Scientist: The target is the mitochondrial cytochrome b-c1 complex subunit Rieske from leotiomyceta: MSASADVLAQAKVEVDLSAIPEGKNVIIKWRGKPVFIRHRTESEIQEAEDTKWEALRDPQPDSDRVQKPDWLIMLGVCTHLGCVPIGEAGDFGGWFCPCHGSHYDISGRIRKGPAPLNLEIPAYDFPEEGKVVIG

The starting antibody Fv, numbered sequentially along each chain, is: VH: QVQLVQSGAEVKKPGASVKVSCKASGYDFTSYFMHWVRQAPGQGLEWMGRIYRDDDAKKYAPRLQDRVTMTRDTSTSTVYMELSSLRSEDTAVYYCARRKGRGDPGLAYWGQGTTVTVSS VL: DVVMTQSPLSLPVTLGQPASISCKSSQSLQDRNGRNYFNWFQQRPGQSPRRLIYEISKRDSGVPDRFSGSGSGTDFTLKISRVEAEDVGVYYCMQSLLSPYTFGQGTRLEIK

The two are predicted to dock like this:
Amino acid sequence: MSASADVLAQAKVEVDLSAIPEGKNVIIKWRGKPVFIRHRTESEIQEAEDTKWEALRDPQPDSDRVQKPDWLIMLGVCTHLGCVPIGEAGDFGGWFCPCHGSHYDISGRIRKGPAPLNLEIPAYDFPEEGKVVIG
Amino acid sequence: QVQLVQSGAEVKKPGASVKVSCKASGYDFTSYFMHWVRQAPGQGLEWMGRIYRDDDAKKYAPRLQDRVTMTRDTSTSTVYMELSSLRSEDTAVYYCARRKGRGDPGLAYWGQGTTVTVSS
Amino acid sequence: DVVMTQSPLSLPVTLGQPASISCKSSQSLQDRNGRNYFNWFQQRPGQSPRRLIYEISKRDSGVPDRFSGSGSGTDFTLKISRVEAEDVGVYYCMQSLLSPYTFGQGTRLEIK
Repeated sequence: MSASADVLAQAKVEVDLSAIPEGKNVIIKWRGKPVFIRHRTESEIQEAEDTKWEALRDPQPDSDRVQKPDWLIMLGVCTHLGCVPIGEAGDFGGWFCPCHGSHYDISGRIRKGPAPLNLEIPAYDFPEEGKVVIG
Repeated sequence: QVQLVQSGAEVKKPGASVKVSCKASGYDFTSYFMHWVRQAPGQGLEWMGRIYRDDDAKKYAPRLQDRVTMTRDTSTSTVYMELSSLRSEDTAVYYCARRKGRGDPGLAYWGQGTTVTVSS
Repeated sequence: DVVMTQSPLSLPVTLGQPASISCKSSQSLQDRNGRNYFNWFQQRPGQSPRRLIYEISKRDSGVPDRFSGSGSGTDFTLKISRVEAEDVGVYYCMQSLLSPYTFGQGTRLEIK
């Protein structure tokens, strides 16, 4: 841990991924903000990889957004004005922000509405099989 | 042209391990999942798992996950499937397979199959 | 696991006559975007499986138009309008929506 390790240690959360079945969203709290964790299905992973990301508003391949294709981990904070998007909603198989109608895809990329950027990917690591540490 | 060429037949005793290879050509090897499917004699098809760009992007069928390991070597465009603690029930033809490309929902390309015989 | 159930398991057919194979899934194979992750495969004697149909009804390249797929929800059908000698083999349905991918038990098509 670094020189500010006590602060960083307080800002970390460990999640047991073995309790999250394929196709399920889980929301946890981290640094006072919601974090979305999705165990993506095989079809969702394929959709994320198949998206022509180069033409999107905030271009980013899925491979830059996940460390493991099965696990999408992102801040649940809409990049418009900070509302919490709703999972399994919207026109793109991902998340929908009800405040002003932003639609995010299954990689958390902005596809429609006023939000300017993709949902943020926090720092995280997989210390061992079935666990993730966010922060 | 996509081609998947597998290693030759194997005869093993119970309790041993077998490692089957699948060499890919004709595409960007790092862009697609490689799946493994097996078929016992006179029986149907059983999906064993898949591996992606790196060794950490693996998923195995729950029935086999304690015994199966999939790896790959990008320098030779080869995927490996290793099955340990072999039993007579593991006698089968083992196939590698992948989807055709972006937007394809299934397994379009198949290797020729590798026969593994487990006998005492 | 998604269970795929085929019927019949054995299908003797007279050359030139139609054939029909049914497959039923234990749950919908449609994702939230409306895509269907249902496939048909043919395995001729001594050969690897060959995909015939994807997304319920779309023929793979090089598949003759006498093969057609239909269905919705959890009920799916493969039809061969006029069976030819080369159609002998085992036919499998498969779902690719969720892991593990699962196959039907197979339908053995034979010429009477």

Colleague: All structures and outcomes here are computed predictions, not measurements.

Scientist: The first trial changes heavy-chain arginine 53 to proline in CDR-H2 and arginine 102 to lysine in CDR-H3. What happens?

Colleague: Predicted affinity decreases sharply, so the starting design remains the parent. Arg102 rests against target Asp50 beforehand, while Arg53 has no stable contact. The mutant cannot be placed reliably on the target. Proline may distort its loop, but the mutations cannot be judged separately.

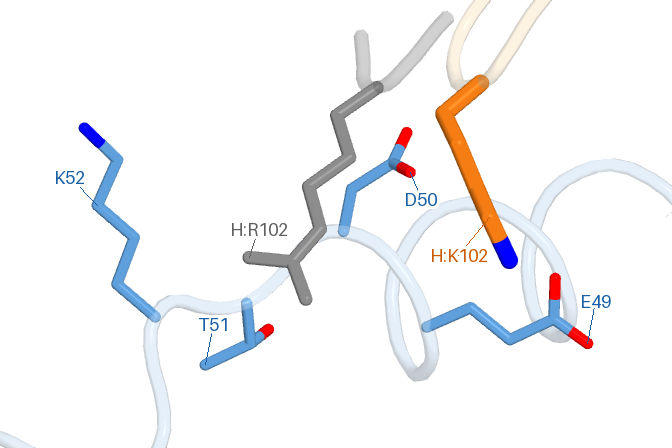
Heavy-chain arginine 102 to lysine near target Asp50, with the old side chain gray, the new one orange and target residues blue. Here and below, any dashes link polar atoms that lie close in one sampled model; the discussion ignores those that don't recur across predictions.

Scientist: What about heavy-chain phenylalanine 33 to arginine in CDR-H1, with proline 105 to alanine in CDR-H3?

Colleague: Computed binding is essentially unchanged, and the parent stays. Position 33 trades packing against target Ile45 for a salt bridge to Glu49, perhaps an even exchange. Either residue at 105 only grazes target Gln46.

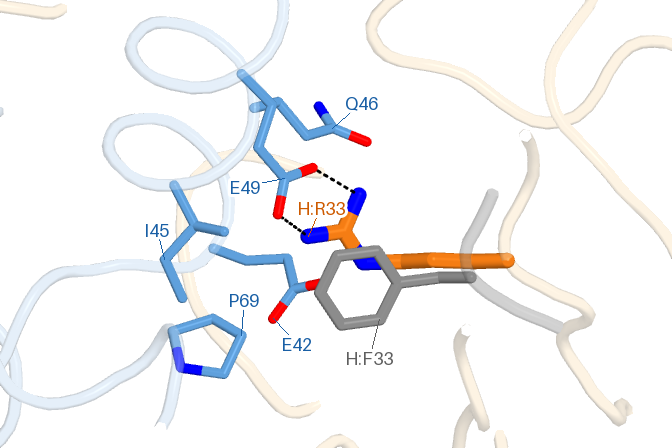
Heavy-chain phenylalanine 33 to arginine, near target Ile45 and Glu49.

Scientist: And heavy-chain tyrosine 52 to arginine in CDR-H2, with light-chain arginine 32 to threonine in CDR-L1?

Colleague: This is a better predicted binder and becomes the parent. Heavy-chain Tyr52 packs against and hydrogen-bonds to target Glu49, whereas arginine forms a salt bridge with it. Light-chain Thr32 still touches target Glu88. It gives up arginine's salt bridge to target Glu44 and hydrogen bond to the Gly93 backbone, but removes a positive charge beside target Arg38. Better charge matching at either site could explain the gain.

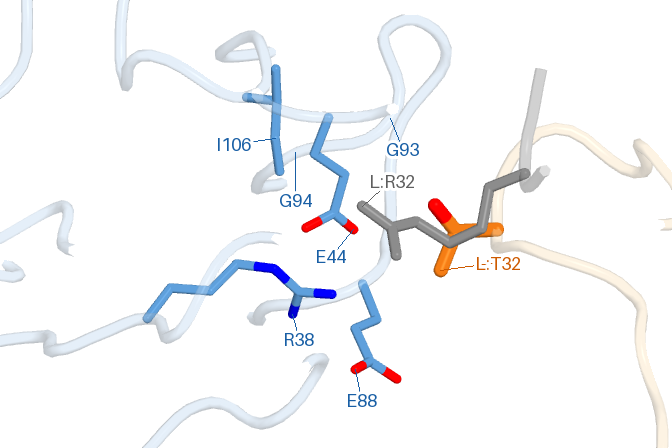
Light-chain arginine 32 to threonine, near target Arg38, Glu44, Glu88 and Gly93.

Scientist: How does heavy-chain aspartate 55 to glutamate, in CDR-H2, fare?

Colleague: Predicted affinity increases, and the mutation is kept. Both side chains lie against target Pro69. Nearby, heavy-chain Ala57 gains packing and a backbone hydrogen bond with target Asp70, although heavy-chain Lys59 loses its salt bridge to that residue and Asp56 brings a like charge close. The longer side chain may let the loop settle more favorably.

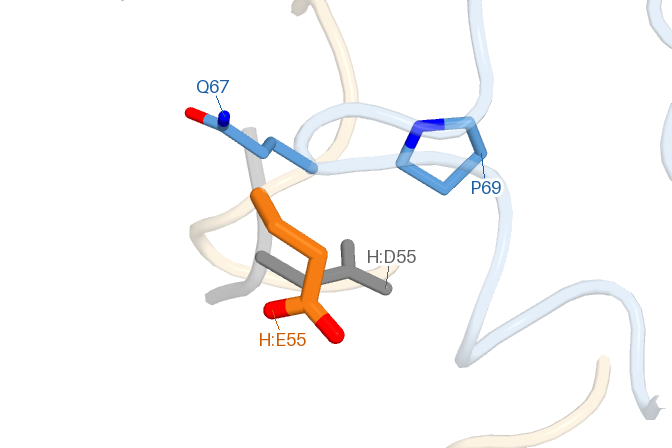
Heavy-chain aspartate 55 to glutamate, beside target Gln67 and Pro69.

Scientist: In CDR-L3, what comes of light-chain serine 96 to threonine and serine 99 to arginine?

Colleague: Computed binding goes down steeply, so neither is kept. Position 96 has no lasting contact either way. Ser99 hydrogen-bonds to target Glu22 through both backbone and side chain, and arginine replaces those bonds with packing and a salt bridge. Heavy-chain Lys59 loses its own bridge to Glu22, and light-chain Tyr101 its hydrogen bond to target Glu42. The bulkier residue may disrupt a closely fitted polar network.

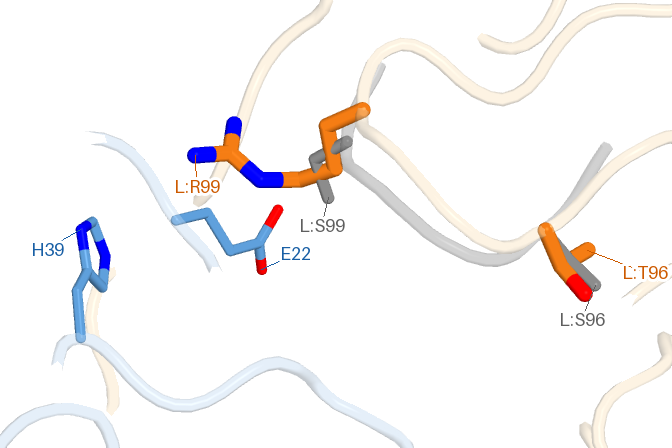
Light-chain serine 99 to arginine and serine 96 to threonine, with target Glu22 and His39.

Scientist: Next is heavy-chain tyrosine 32 to histidine in CDR-H1, with aspartate 56 to serine in CDR-H2.

Colleague: That design is predicted to bind worse, and the parent stands. Position 32 loses a faint contact with target Gln46. Ser56 removes the like charge near target Asp70 and touches Lys68, but heavy-chain Glu55 and Ala57 let go of target Pro69 and Asp70. Those losses may outweigh any relief from repulsion.

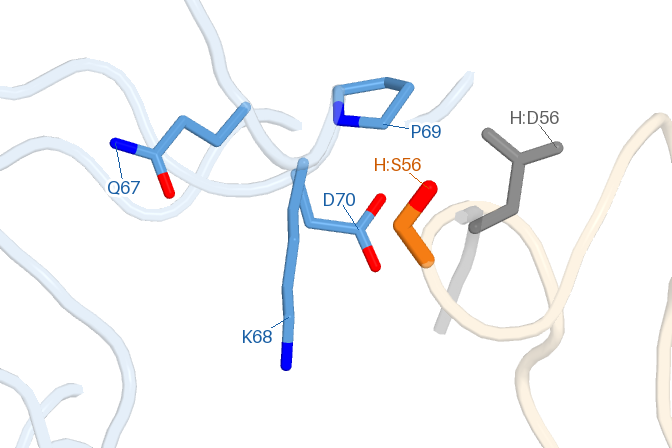
Heavy-chain aspartate 56 to serine, near target Lys68, Pro69 and Asp70.

Scientist: What does heavy-chain arginine 50 to tyrosine do in CDR-H2?

Colleague: Predicted affinity decreases, so arginine stays. Its salt bridge to target Asp70 gives way to tyrosine packing against Glu42, and heavy-chain Arg53 loses the bridge it makes to target Glu49 in this parent. A neutral ring seems less suited than a positive charge to this acidic patch.

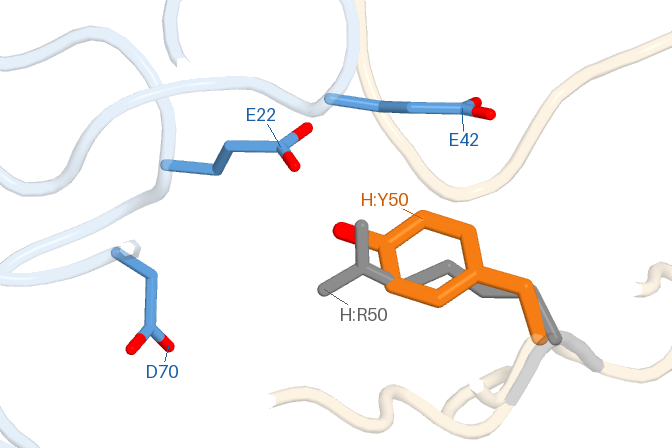
Heavy-chain arginine 50 to tyrosine, among target Glu22, Glu42 and Asp70.

Scientist: How about heavy-chain histidine 35 to arginine in CDR-H1, with light-chain serine 99 to tyrosine?

Colleague: It is a far poorer predicted binder and is set aside. Heavy-chain Arg35 turns a hydrogen bond with target Glu42 into a salt bridge. Light-chain Tyr99 keeps the backbone hydrogen bond to target Glu22 but loses serine's side-chain bond. Crowding at either site might be responsible, and new salt bridges elsewhere do not compensate.

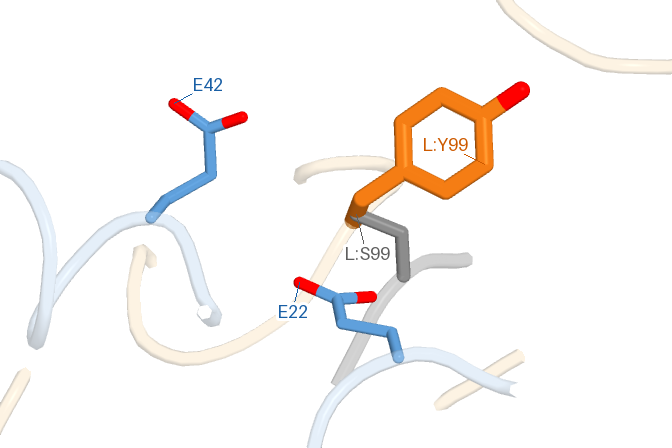
Light-chain serine 99 to tyrosine, near target Glu22 and Glu42.

Scientist: And light-chain asparagine 33 to leucine with arginine 35 to lysine, both in CDR-L1?

Colleague: Computed binding goes up, and both are carried forward. Asn33 hydrogen-bonds to target Glu47 and the Gly93 backbone, while leucine nestles against Phe92 and Gly93 in that target loop. Position 35 has no steady contact before or after. Covering nonpolar surface is a plausible explanation, though leucine is not tested alone.

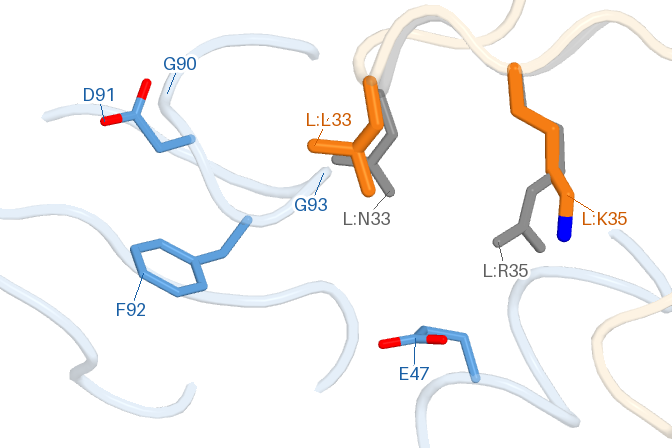
Light-chain asparagine 33 to leucine and arginine 35 to lysine, with target Glu47, Phe92 and Gly93.

Scientist: What follows from light-chain serine 96 to asparagine?

Colleague: The design is predicted to bind worse, leaving the parent in place. Neither residue steadily touches the target, so direct contacts do not explain it. The effect may be indirect, since heavy-chain Arg53 loses its bridge to target Glu49 and heavy-chain Glu55 leaves target Pro69.

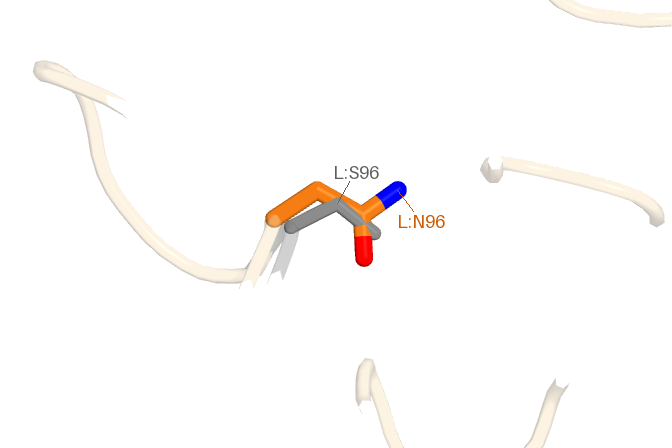
Light-chain serine 96 to asparagine, with no target residue near enough to draw.

Scientist: Suppose the reversal of heavy-chain arginine 52 to tyrosine comes with light-chain serine 99 to lysine.

Colleague: Predicted affinity decreases greatly, and both are dropped. Heavy-chain Tyr52 swaps the salt bridge with target Glu49 for a hydrogen bond and packing. Light-chain Lys99 keeps the backbone bond to target Glu22 and bridges to Glu22 and Glu42, but lacks serine's hydroxyl bond. Arginine, tyrosine and lysine here all accompany large losses, suggesting that a small hydrogen-bonding residue matters more than charge, although each comes with another mutation.

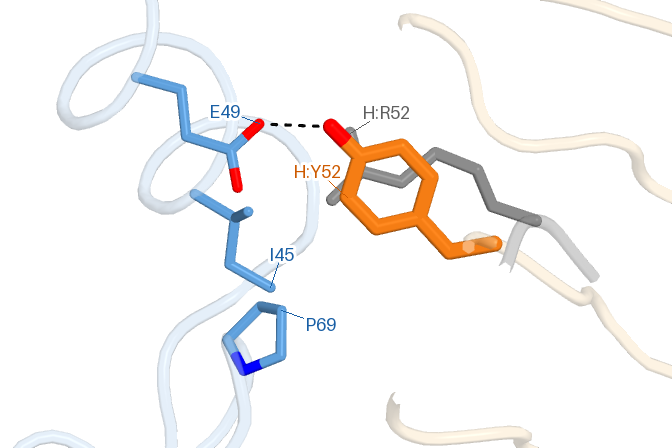
Heavy-chain arginine 52 to tyrosine, near target Ile45, Glu49 and Pro69.

Scientist: What about light-chain tyrosine 37 to leucine in CDR-L1, together with serine 96 to asparagine?

Colleague: The pair is predicted to bind better and gives the new parent. Leu37 sits against target Ser43 as tyrosine does, and Asn96 still has no stable contact. Heavy-chain Arg99 shifts along the target helix from Glu42 and Ser43 to pack against Gln46 and bridge to Asp50, while heavy-chain Arg102 gains a hydrogen bond to the Asp50 backbone. Since Asn96 alone is unfavorable in the same parent, Leu37 makes the difference in this pairing, perhaps by giving CDR-H3 room to move.

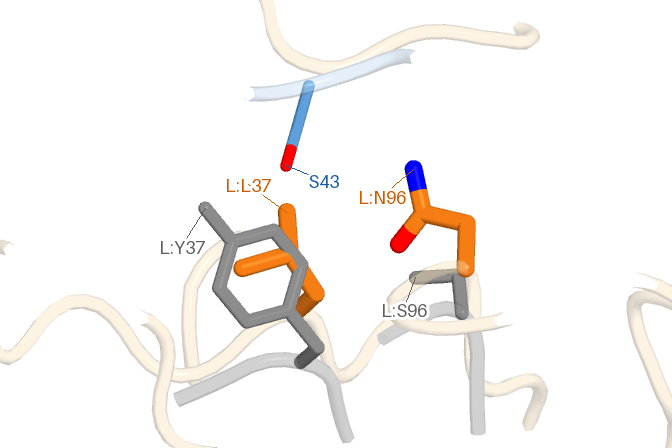
Light-chain tyrosine 37 to leucine and serine 96 to asparagine, with target Ser43.

Scientist: How do light-chain leucine 37 to isoleucine and, in CDR-L3, leucine 97 to isoleucine compare?

Colleague: Computed binding goes down, so both leucines stay. Ile37 loses the packing against target Ser43, and light-chain Lys35 loses a salt bridge it makes to target Glu47 in the parent. Position 97 only brushes the target either way. Branching closer to the backbone may fit poorly at 37.

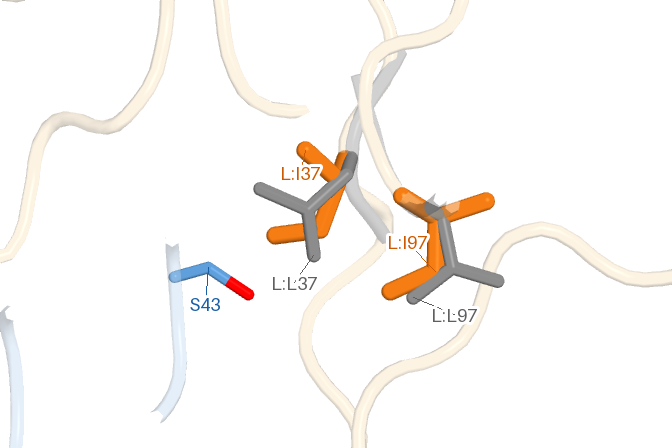
Light-chain leucine 97 to isoleucine and leucine 37 to isoleucine, with target Ser43.

Scientist: And heavy-chain phenylalanine 33 to valine with light-chain leucine 33 to serine?

Colleague: Predicted affinity holds about level, and the parent is retained. Heavy-chain Phe33 covers target Glu42, Ile45 and Gln46, whereas valine reaches only Glu42. Light-chain Ser33 merely skims target Glu47 and Gly93 and leaves Phe92. A new salt bridge from heavy-chain Arg52 to target Glu42 may offset the lost packing, but the contacts do not fully explain the result.

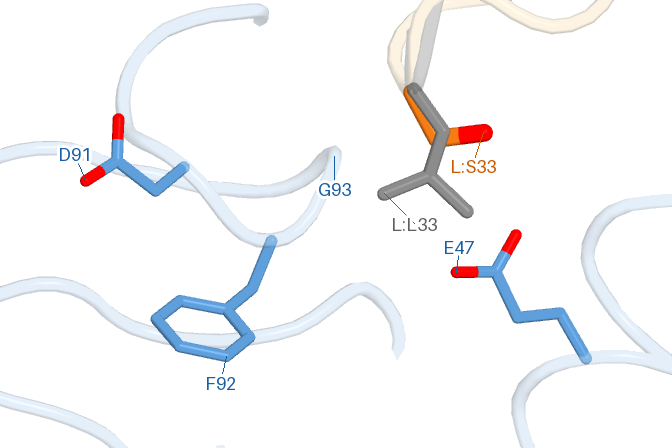
Light-chain leucine 33 to serine, near target Glu47, Phe92 and Gly93.

Scientist: In CDR-H3, what happens with heavy-chain arginine 99 to phenylalanine and glycine 103 to serine?

Colleague: The result is a poorer predicted binder, which is not kept. Phe99 lies against target Glu42, giving up arginine's contact with Gln46 and salt bridge to Asp50. Ser103 loses glycine's backbone hydrogen bond to Asp50, and heavy-chain Arg102 loses its bond there too. The loop probably benefits from positive charge, glycine's flexibility, or both.

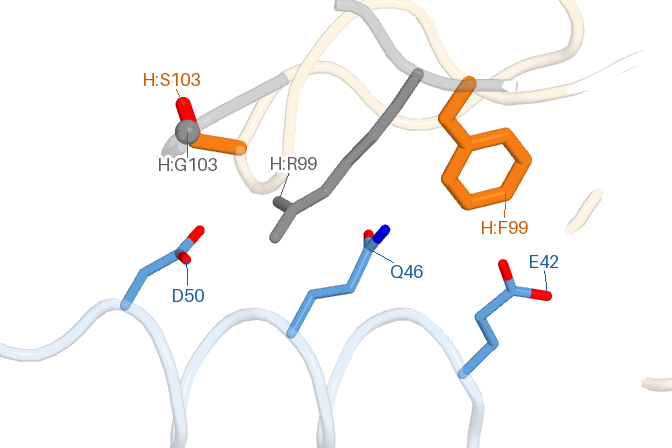
Heavy-chain arginine 99 to phenylalanine and glycine 103 to serine, with target Glu42, Gln46 and Asp50.

Scientist: What about heavy-chain phenylalanine 33 to alanine with arginine 53 to proline?

Colleague: Computed binding goes down, and the parent stands. Ala33 scarcely reaches target Glu42 and loses Ile45 and Gln46, while Pro53 gives up the salt bridge to target Glu49. Other replacements at 33 appear tolerated and both designs with Pro53 lose ground, so proline is the likelier cause, though it is never isolated.

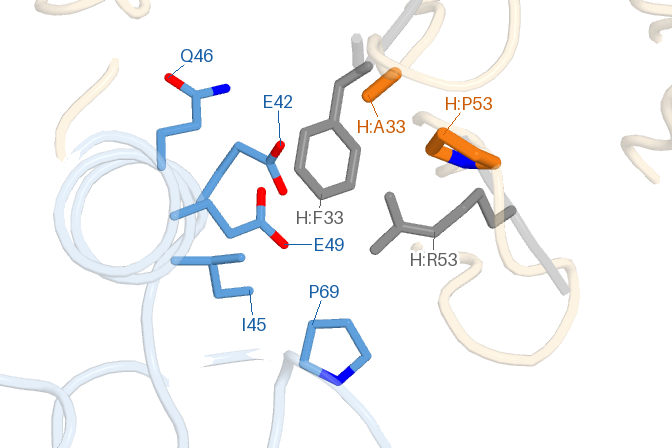
Heavy-chain phenylalanine 33 to alanine and arginine 53 to proline, with target Glu42, Ile45, Gln46 and Glu49.

Scientist: Which design is best overall?

Colleague: The current parent, which is predicted to bind far better than the start. It carries heavy-chain Arg52 and Glu55, and light-chain Thr32, Leu33, Lys35, Leu37 and Asn96. Its interface is modelled with confidence, and its sequence is: VH: QVQLVQSGAEVKKPGASVKVSCKASGYDFTSYFMHWVRQAPGQGLEWMGRIRRDEDAKKYAPRLQDRVTMTRDTSTSTVYMELSSLRSEDTAVYYCARRKGRGDPGLAYWGQGTTVTVSS VL: DVVMTQSPLSLPVTLGQPASISCKSSQSLQDTLGKNLFNWFQQRPGQSPRRLIYEISKRDSGVPDRFSGSGSGTDFTLKISRVEAEDVGVYYCMQNLLSPYTFGQGTRLEIK

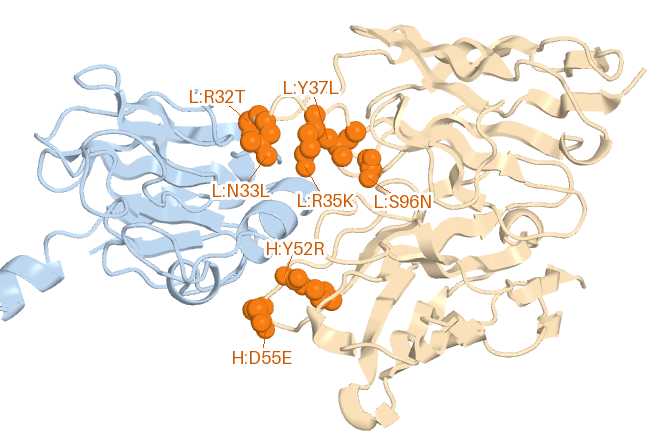
The final complex, with the target pale blue, the binder pale orange and side chains that differ from the start as orange spheres.

Scientist: So what does this target want from a binder?

Colleague: The predictions favor well-placed positive charges along its acidic helix and neighboring loops. Heavy-chain Arg50 pairs with target Glu42 and Asp70, Arg52 and Arg53 with target Glu49, Lys59 with target Glu22, and Arg99 with target Asp50. Heavy-chain Ala57 and Gly103 add backbone hydrogen bonds, and glutamate is preferred to aspartate at 55.

On the light chain, they favor small, polar Ser99 at target Glu22, neutral Thr32 near target Arg38, and Leu37 against target Ser43. Nonpolar packing at position 33 of either chain seems more negotiable.

They disfavor designs with bulky residues at light-chain 99, proline at heavy-chain 53, or aromatic rings replacing heavy-chain Arg50 or Arg99, though most of that evidence comes from paired mutations. Even on this acidic surface, an added salt bridge does not guarantee higher predicted affinity.